Target, the molecular chaperone Tir from Rodentibacter: MIKDTEFTINIKDITSILSKVEKELNVRFEKDESDYLLKINQIEESGILVSINQENAAVVFGAIIKIPDIELELINNFNAKSKLGFSVSWREDEKAIMSYYPVFLQGVSEYYVCQEMKRFIYGILSFISYLEDNGVILNEN

Starting nanobody, numbered sequentially along the chain: EVQLVESGGGVVQPGGSLRLSCVASRIIEGFSPMAWYRQTPGNQRDWLATIFGKKVKLYADSVKGRFTVSRDNAKNTVYLQMNSLRPEDTALYYCRDEDDGYWGQGTLVTVSS

The two are predicted to dock like this:
């Protein structure tokens, strides 16, 4: 039986994981208070957020893509075909597509969290490419 | 299991160009990330570039500005255009399906005078 506590990660290890992901994907996070933001090139008010939830001992990967309007069927088609294990949703009140993916740090390795962060980033980049390939105009200013 | 077949490797002089191709044995979703890596003997595979559709691309610093990744979804093919080749670009080049983790067999690029 594998003990959950043998693979526990604390908050200081998240900074090390971020640095590894930055190097492996050649991306750069910006620190904002307790959060880390990866801006999606020139899409205003949009990005990938890495947040630490100390109360739940979790790291939360989030995405927000601000767009004025979108066909919901397009989003549903992406979610139906994607192999990412998470989904994206339209939020009318925010005029944005959002995604939320918590990773709980108890019983996991640094390698696992690193791979999940990379998978989330790749997934959001894939979704953005899907939108552009389907004629959605993203604001690059 | 998907099979990926790289081609287009060869011997080229420094400053030269090559275009590598990677053909997949089954349909890959056009938004699925496809990547190029290279490996020298005794070393781990180094990531070079990833393409997430037609336009969204990431590059390693070592090849940015010299290499261009592209894809043709109708041909189920991903390309790596390599320009301004250097002797240190000599390696076995692999493509990879980043969703499923499958690798191709590799194509050898040798850059020497």
């Amino acid at each position: 039986m594998i003990k959950d506590t043998e693979f526990t990660i604390n908050i200081k290890d998240i900074t090390s994981i971020l640095s590894k992901v930055e190097k492996e994907l050649n991306v750069r996070f910006e620190k904002d208070e307790s959060d880390y933001l990866l801006k999606i090139n020139q899409i205003e008010e949009s990005g990938i957020l890495v947040s630490i939830n100390q109360e739940n001992a979790a790291v939360v990967f989030g995405a927000i893509i601000k767009i004025p309007d979108i066909e919901l069927e397009l989003i549903n088609n992406f979610n139906a075909k994607s192999k990412l294990g998470f989904s994206v949703s339209w939020r009318e009140d925010e005029k944005a597509i959002m995604s939320y993916y918590p990773v709980f740090l108890q019983g996991v390795s640094e390698y696992y969290v690193c791979q999940e962060m990379k998978r989330f980033i790749y997934g959001i980049l894939s979704f953005i490419s899907y939108l552009e390939d389907n004629g959605v105009i993203l604001n690059e200013n | 299991e998907v099979q990926l077949v790289e081609s287009g490797g060869g011997v080229v002089q420094p400053g030269g160009s090559l275009r590598l191709s990677c053909v997949a044995s089954r349909i890959i979703e056009g938004f699925s990330p496809m990547a190029w890596y290279r490996q020298t003997p005794g070393n781990q595979r180094d990531w070079l570039a990833t393409i997430f559709g037609k336009k969204v691309k990431l590059y390693a610093d070592s090849v940015k500005g010299r290499f261009t990744v592209s894809r043709d979804n109708a041909k189920n093919t991903v390309y790596l255009q390599m320009n301004s080749l250097r002797p240190e670009d000599t390696a076995l080049y692999y493509c990879r399906d980043e969703d499923d983790g499958y690798w191709g067999q590799g194509t050898l690029v040798t850059v020497s005078s």

All structures and outcomes described here come from computation, and none has been measured.

## Variant 1

Binder Phe52 to Gly in CDR2 is combined with Asp99 to Leu in CDR3. Phe52 lies against target Tyr122, Leu125 and Ser126 and makes a backbone hydrogen bond to Ser129, while Asp99 only grazes target Leu84. Predicted binding is greatly reduced relative to the starting design, and the model finds no reliable placement. Losing the ring's packing is a plausible cause, although Leu99 may contribute.

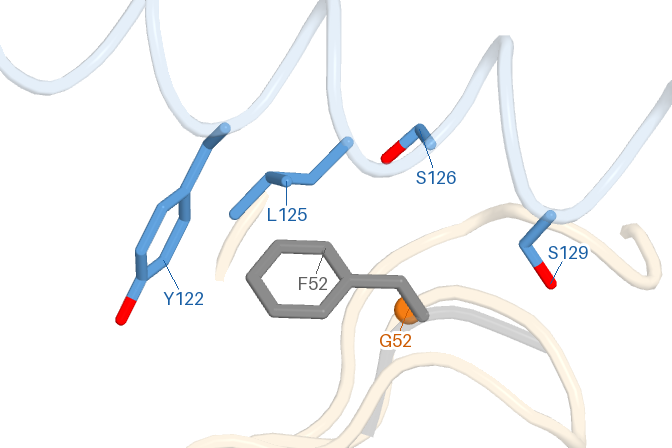
Phe52 to Gly is overlaid on the earlier pose beside target Tyr122, Leu125, Ser126 and Ser129, with the old side chain gray, the new residue orange and the target blue. Only one of the repeated predictions is pictured each time, with dashes for its possible hydrogen bonds; some don't hold up in repeat predictions, and the text doesn't count them.

## Variant 2

The single substitution is Phe31 to Leu in CDR1. The phenylalanine contacts target Phe78, Lys81, Ser82, Ser126 and Tyr130, with a backbone hydrogen bond to Ser126. By the model, this variant is less likely to bind. Its contacts are uncertain, but leucine may fit this partly aromatic patch less well than a flat ring.

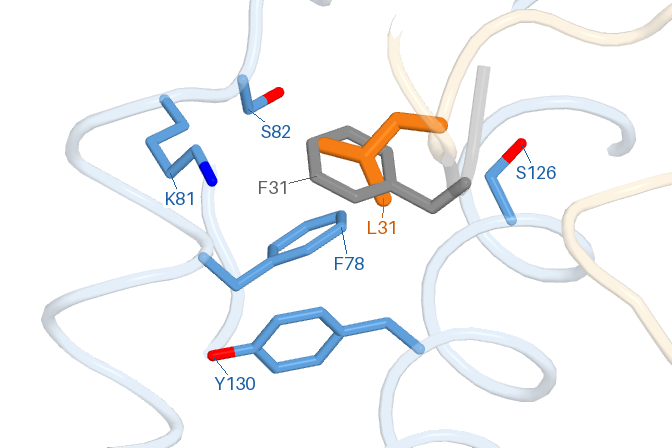
Phe31 to Leu is shown with target Phe78, Lys81, Ser82, Ser126 and Tyr130.

## Variant 3

Phe52 to Tyr and Val56 to Ala alter two binder residues on the same target helix, where Phe52 covers Tyr122, Leu125 and Ser126, and Val56 meets Leu125 and Ser129. The modelled interface deteriorates sharply, leaving no dependable pose. The added hydroxyl may crowd the helix, or alanine may provide too little packing.

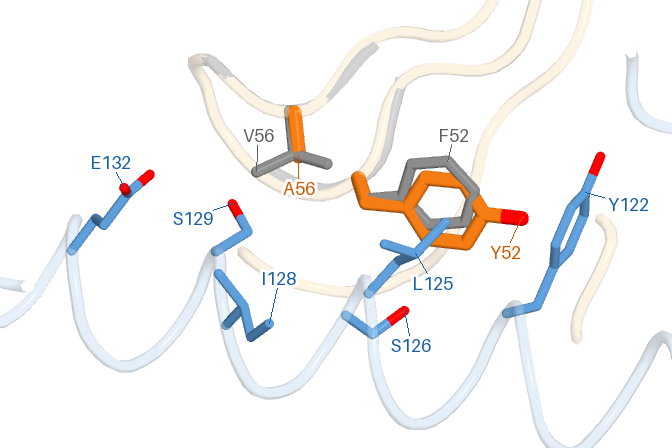
Phe52 to Tyr and Val56 to Ala are superimposed on the earlier pose near target Tyr122, Leu125 and Ser129.

## Variant 4

Glu29 to Ile replaces a CDR1 residue that rests against target Lys81. The substitution is predicted to destabilize the complex strongly, and no new contacts can be assigned. An acidic side chain probably suits the neighbouring lysine better than a branched hydrocarbon, although no salt bridge is modelled between them.

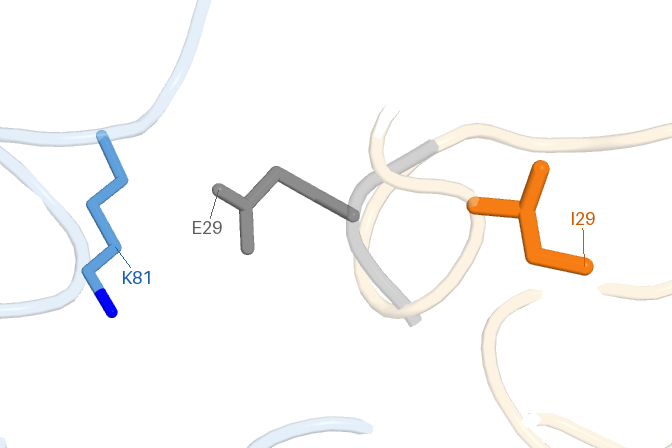
Glu29 to Ile is laid onto the earlier pose beside target Lys81.

## Variant 5

This variant pairs binder Gly30 to Met with Thr50 to Phe. Gly30 brushes target Asp133, whereas Thr50 both packs against and hydrogen bonds to target Tyr122. Predicted binding falls steeply, and the pose is unresolved. Phenylalanine cannot keep the threonine's hydrogen bond and may be too bulky, but replacing the flexible glycine could also distort CDR1.

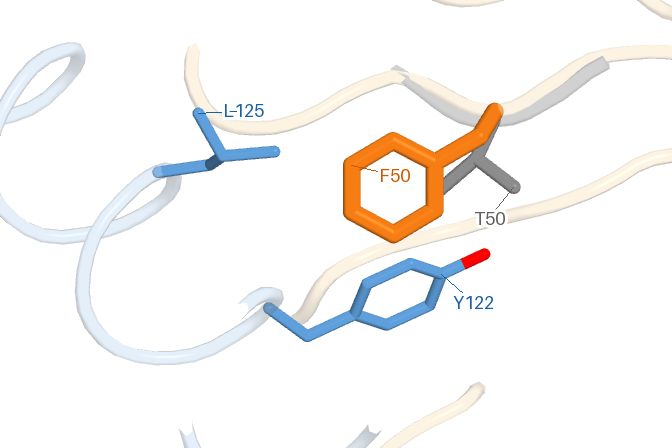
Thr50 to Phe is overlaid on the earlier pose with target Tyr122 and Leu125.

## Variant 6

The starting design, still the running best, receives Val56 to Ile and Asp99 to Ser. Val56 contacts target Leu125 and Ser129, and Asp99 just reaches target Leu84. Predicted binding is improved, and this variant becomes the running best.

Ile56 now lies against target Ile128 and Ser129, while Ser99 lightly touches target Lys83 and Leu84. Binder Pro33 gains contact with Leu84, and binder Leu58 loses contact with Leu125. Hydrophobic reach toward Ile128 may help, but neither substitution is tested alone.

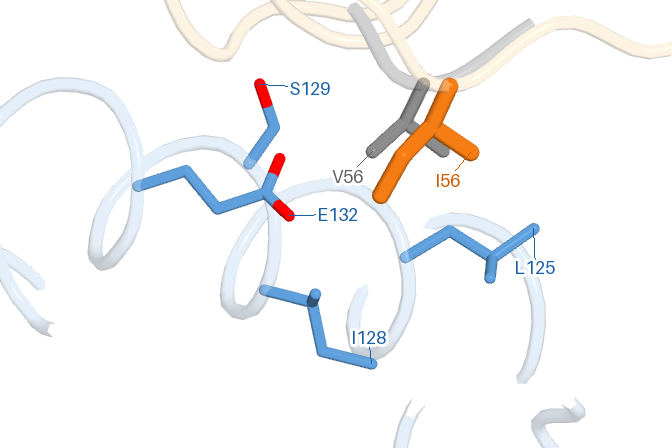
Val56 to Ile is shown with target Leu125, Ile128, Ser129 and Glu132.

## Variant 7

Glu29 to Pro, Gly30 to Arg and Ile56 to Tyr enter the binder together. On the target, Glu29 meets Lys81, Gly30 skims Asp133, and Ile56 sits against Ile128 and Ser129. The variant is much less likely to bind, by the model, and has no trustworthy pose. An altered CDR1 backbone or an oversized ring at position 56 could each account for this.

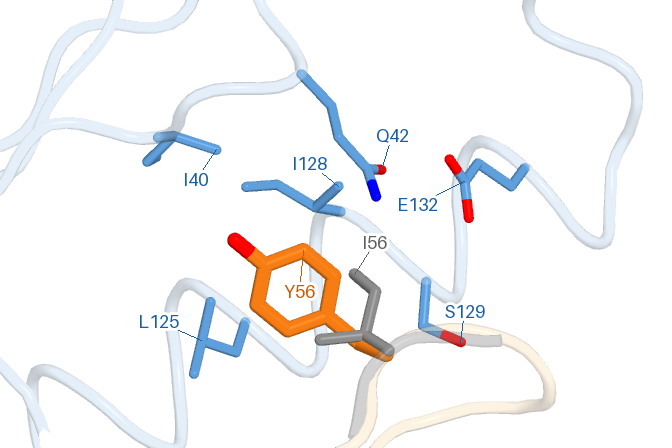
Ile56 to Tyr is superimposed on the earlier pose near target Leu125, Ile128, Ser129 and Glu132.

## Variant 8

Binder Glu29 to Pro is now paired with Asp100 to Thr. Glu29 adjoins target Lys81, and Asp100 packs against target Lys83 and forms a salt bridge with it. The modelled interface deteriorates severely, with no settled arrangement of the chains. Removing acidic residues beside both lysines probably weakens charge complementarity, and proline may also strain the loop.

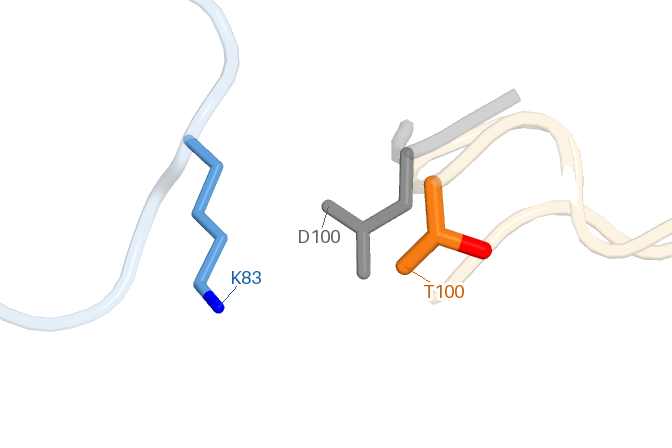
Asp100 to Thr is shown beside target Lys83.

## Variant 9

Lys54 to Ser changes a CDR2 residue that makes only glancing contact with target Ser129 and Asp133. The substitution is predicted to stabilize the complex and is carried forward.

Ser54 makes backbone hydrogen bonds to both residues and a side-chain hydrogen bond to Asp133, while binder Gly53 loses its backbone bond to Ser129. A short hydroxyl side chain appears to fit this end of the helix better than a long, flexible lysine, despite lysine's complementary charge.

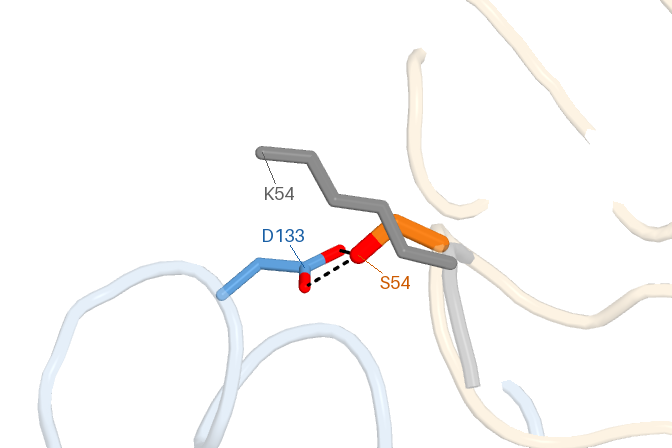
Lys54 to Ser is shown beside target Asp133.

## Variant 10

Binder Phe31 to Thr removes the ring that contacts target Phe78, Lys81, Ser82 and Tyr130. Predicted binding is essentially unchanged, and the running best is retained.

Thr31 keeps only Phe78 and Tyr130 and lacks the backbone hydrogen bond to target Ser126. Binder Glu29 also loses contact with Lys81. Touching the two aromatic residues may be enough at this position.

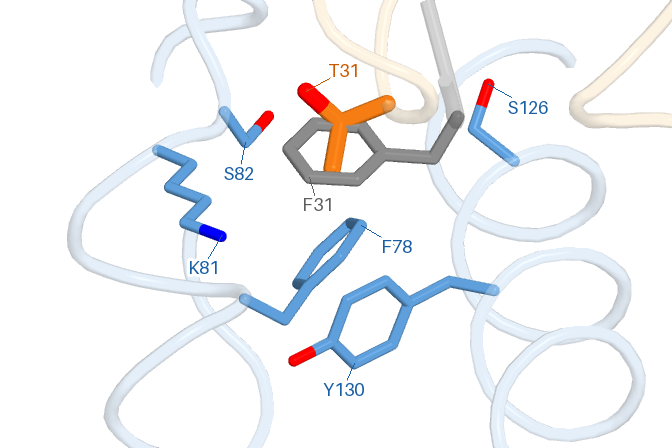
Phe31 to Thr is shown among target Phe78, Lys81, Ser82, Ser126 and Tyr130.

## Variant 11

Phe31 to Val places a small hydrophobic binder residue at the same patch. By the model, the variant is about as likely to bind as the running best, which stays in place.

Val31 contacts target Phe78, Lys81 and Tyr130 and keeps the backbone bond to Ser126. Binder Lys55 gains a salt bridge with target Asp133, while binder Ser54 loses its backbone bond to target Ser129. Valine and threonine both branch next to the backbone, so shape may explain why they are tolerated and leucine is not, although leucine is tested in an earlier design.

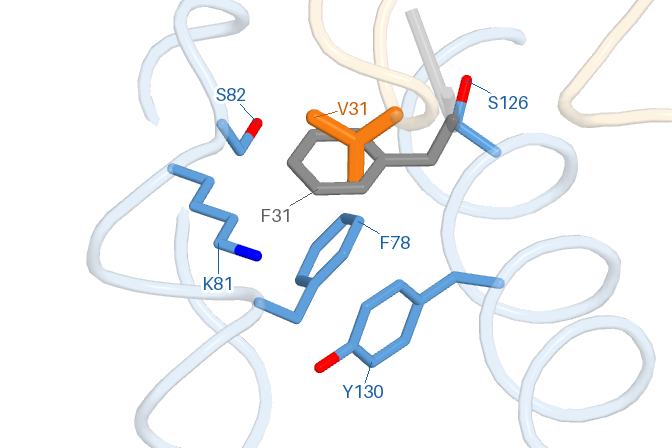
Phe31 to Val is shown among target Phe78, Lys81, Ser82, Ser126 and Tyr130.

## Variant 12

Gly53 to Arg and Ser54 to Asp change adjacent CDR2 residues. Gly53 lightly contacts target Ser129 and Asp133, and Ser54 hydrogen bonds to both. Predicted binding is greatly reduced, and the binder cannot be placed reliably. Asp54 may repel target Asp133, and arginine may not fit where glycine does.

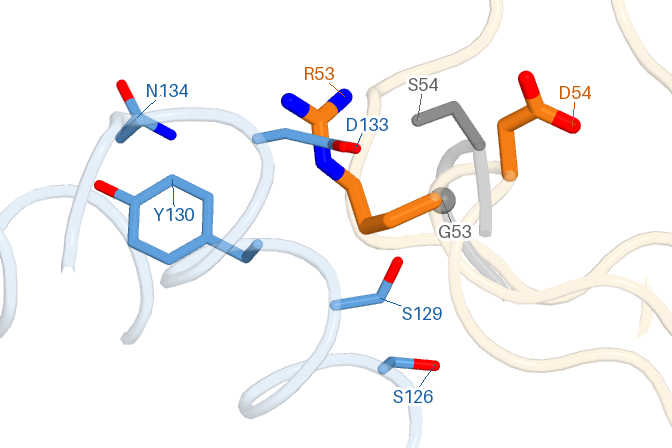
Gly53 to Arg and Ser54 to Asp are overlaid on the earlier pose near target Ser129, Tyr130 and Asp133.

## Variant 13

The binder substitutions are Ser54 to Gly, Tyr59 to Phe and Glu98 to Gly. Ser54 hydrogen bonds to target Ser129 and Asp133, Tyr59 makes a backbone hydrogen bond to target Asn26, and Glu98 leans on target Tyr122. Together they are predicted to destabilize the complex markedly, and no clear pose emerges. Losing the serine hydroxyl or the glutamate's packing may be responsible, but the effects cannot be separated.

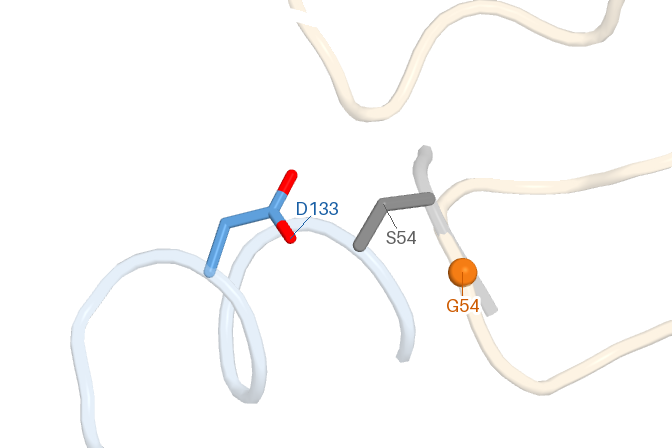
Ser54 to Gly is shown beside target Asp133.

## Variant 14

Binder Phe31 to Val is combined with Ser32 to Asn and Lys57 to Ala. Phe31 contacts target Phe78, Lys81, Ser82 and Tyr130, while the other two have no persistent partner on the target. The modelled interface improves, and all three substitutions join the running best.

Val31 preserves those contacts and the backbone bond to target Ser126. Asn32 hydrogen bonds to the backbone of target Lys81 and Lys83 and packs against Lys83, while Ala57 remains unengaged. Binder Lys55 gains contact with target Glu132 and a salt bridge with Asp133, and binder Pro33 loses target Tyr122. Because Val31 alone is neutral, the bonds from Asn32 are a plausible explanation, but a contribution from Ala57 or from the combination cannot be excluded.

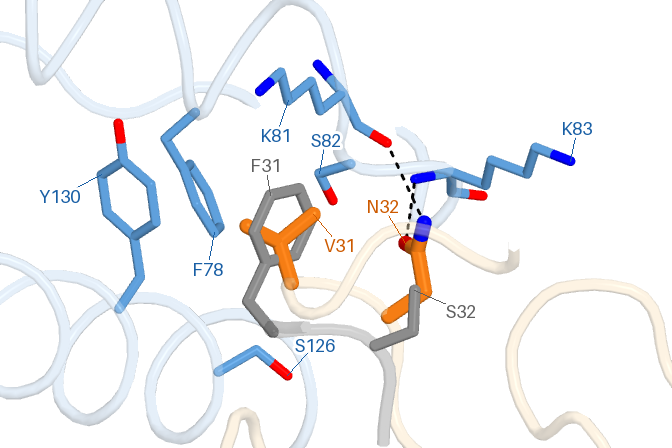
Phe31 to Val and Ser32 to Asn are shown with target Phe78, Lys81, Ser82, Lys83, Ser126 and Tyr130.

## Variant 15

Phe52 to Val and Leu58 to Ile alter two hydrophobic CDR2 residues. Phe52 covers target Tyr122, Leu125 and Ser126, and Leu58 lies against target Val27 and Leu125. This variant is far less likely to bind, by the model, and its contacts are undetermined. Valine may be too short to replace the ring, and the shifted branch at position 58 may also disturb packing.

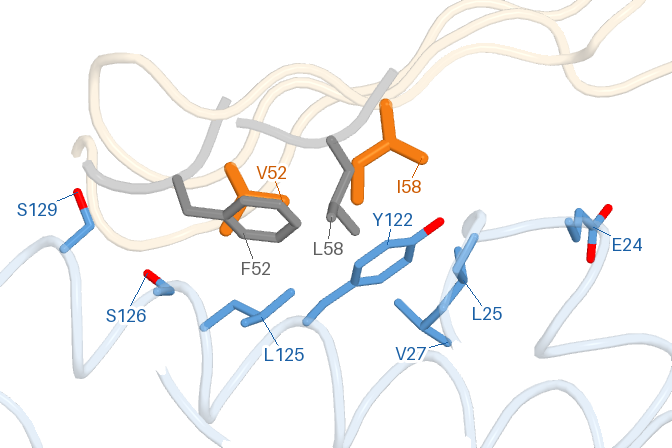
Phe52 to Val and Leu58 to Ile are laid onto the earlier pose near target Val27, Tyr122, Leu125 and Ser126.

## Overall best design

Variant 14 is the overall best, with predicted binding greatly improved over the start. It carries Phe31 to Val, Ser32 to Asn, Lys54 to Ser, Val56 to Ile, Lys57 to Ala and Asp99 to Ser, and its interface is modelled with confidence.

Final sequence: EVQLVESGGGVVQPGGSLRLSCVASRIIEGVNPMAWYRQTPGNQRDWLATIFGSKIALYADSVKGRFTVSRDNAKNTVYLQMNSLRPEDTALYYCRDESDGYWGQGTLVTVSS

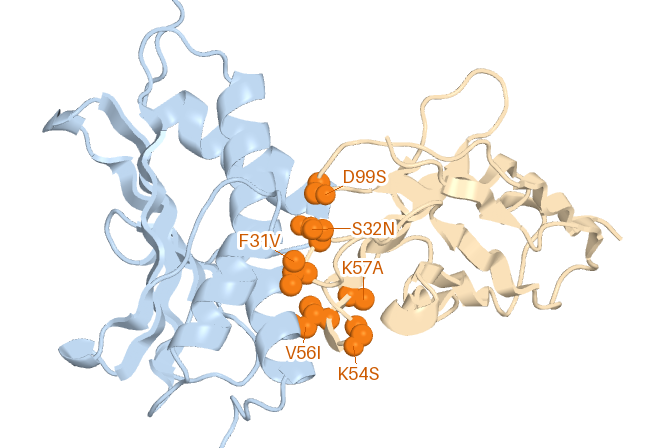
The final complex is shown with the target pale blue, the binder pale orange and side chains that differ from the start as orange spheres.

## What the predictions favor

Along the target helix from Tyr122 to Asp133, the predictions favor hydrophobic packing flanked by short hydrogen-bonding side chains. Binder Phe52, Ile56 and Leu58 supply the packing, Thr50 bonds to target Tyr122, and Ser54 and Lys55 engage target Asp133. Binder Trp47, Tyr59 and Asp61 extend the interface to target Glu24, Leu25 and Asn26.

Against target Phe78 and Tyr130, binder position 31 accepts phenylalanine, valine or threonine. Around target Lys81 and Lys83, the favored design offers polar and acidic partners: Asn32 for the backbone, and Glu29 and Asp100 beside the lysines.

The predictions argue directly against isoleucine at binder position 29 and leucine at 31. Evidence from combined substitutions, which is less specific, also discourages replacing Phe52, placing aromatic rings at 50 or 56, enlarging Gly30 or Gly53, putting aspartate or glycine at 54, and removing the acidic residues beside the target lysines.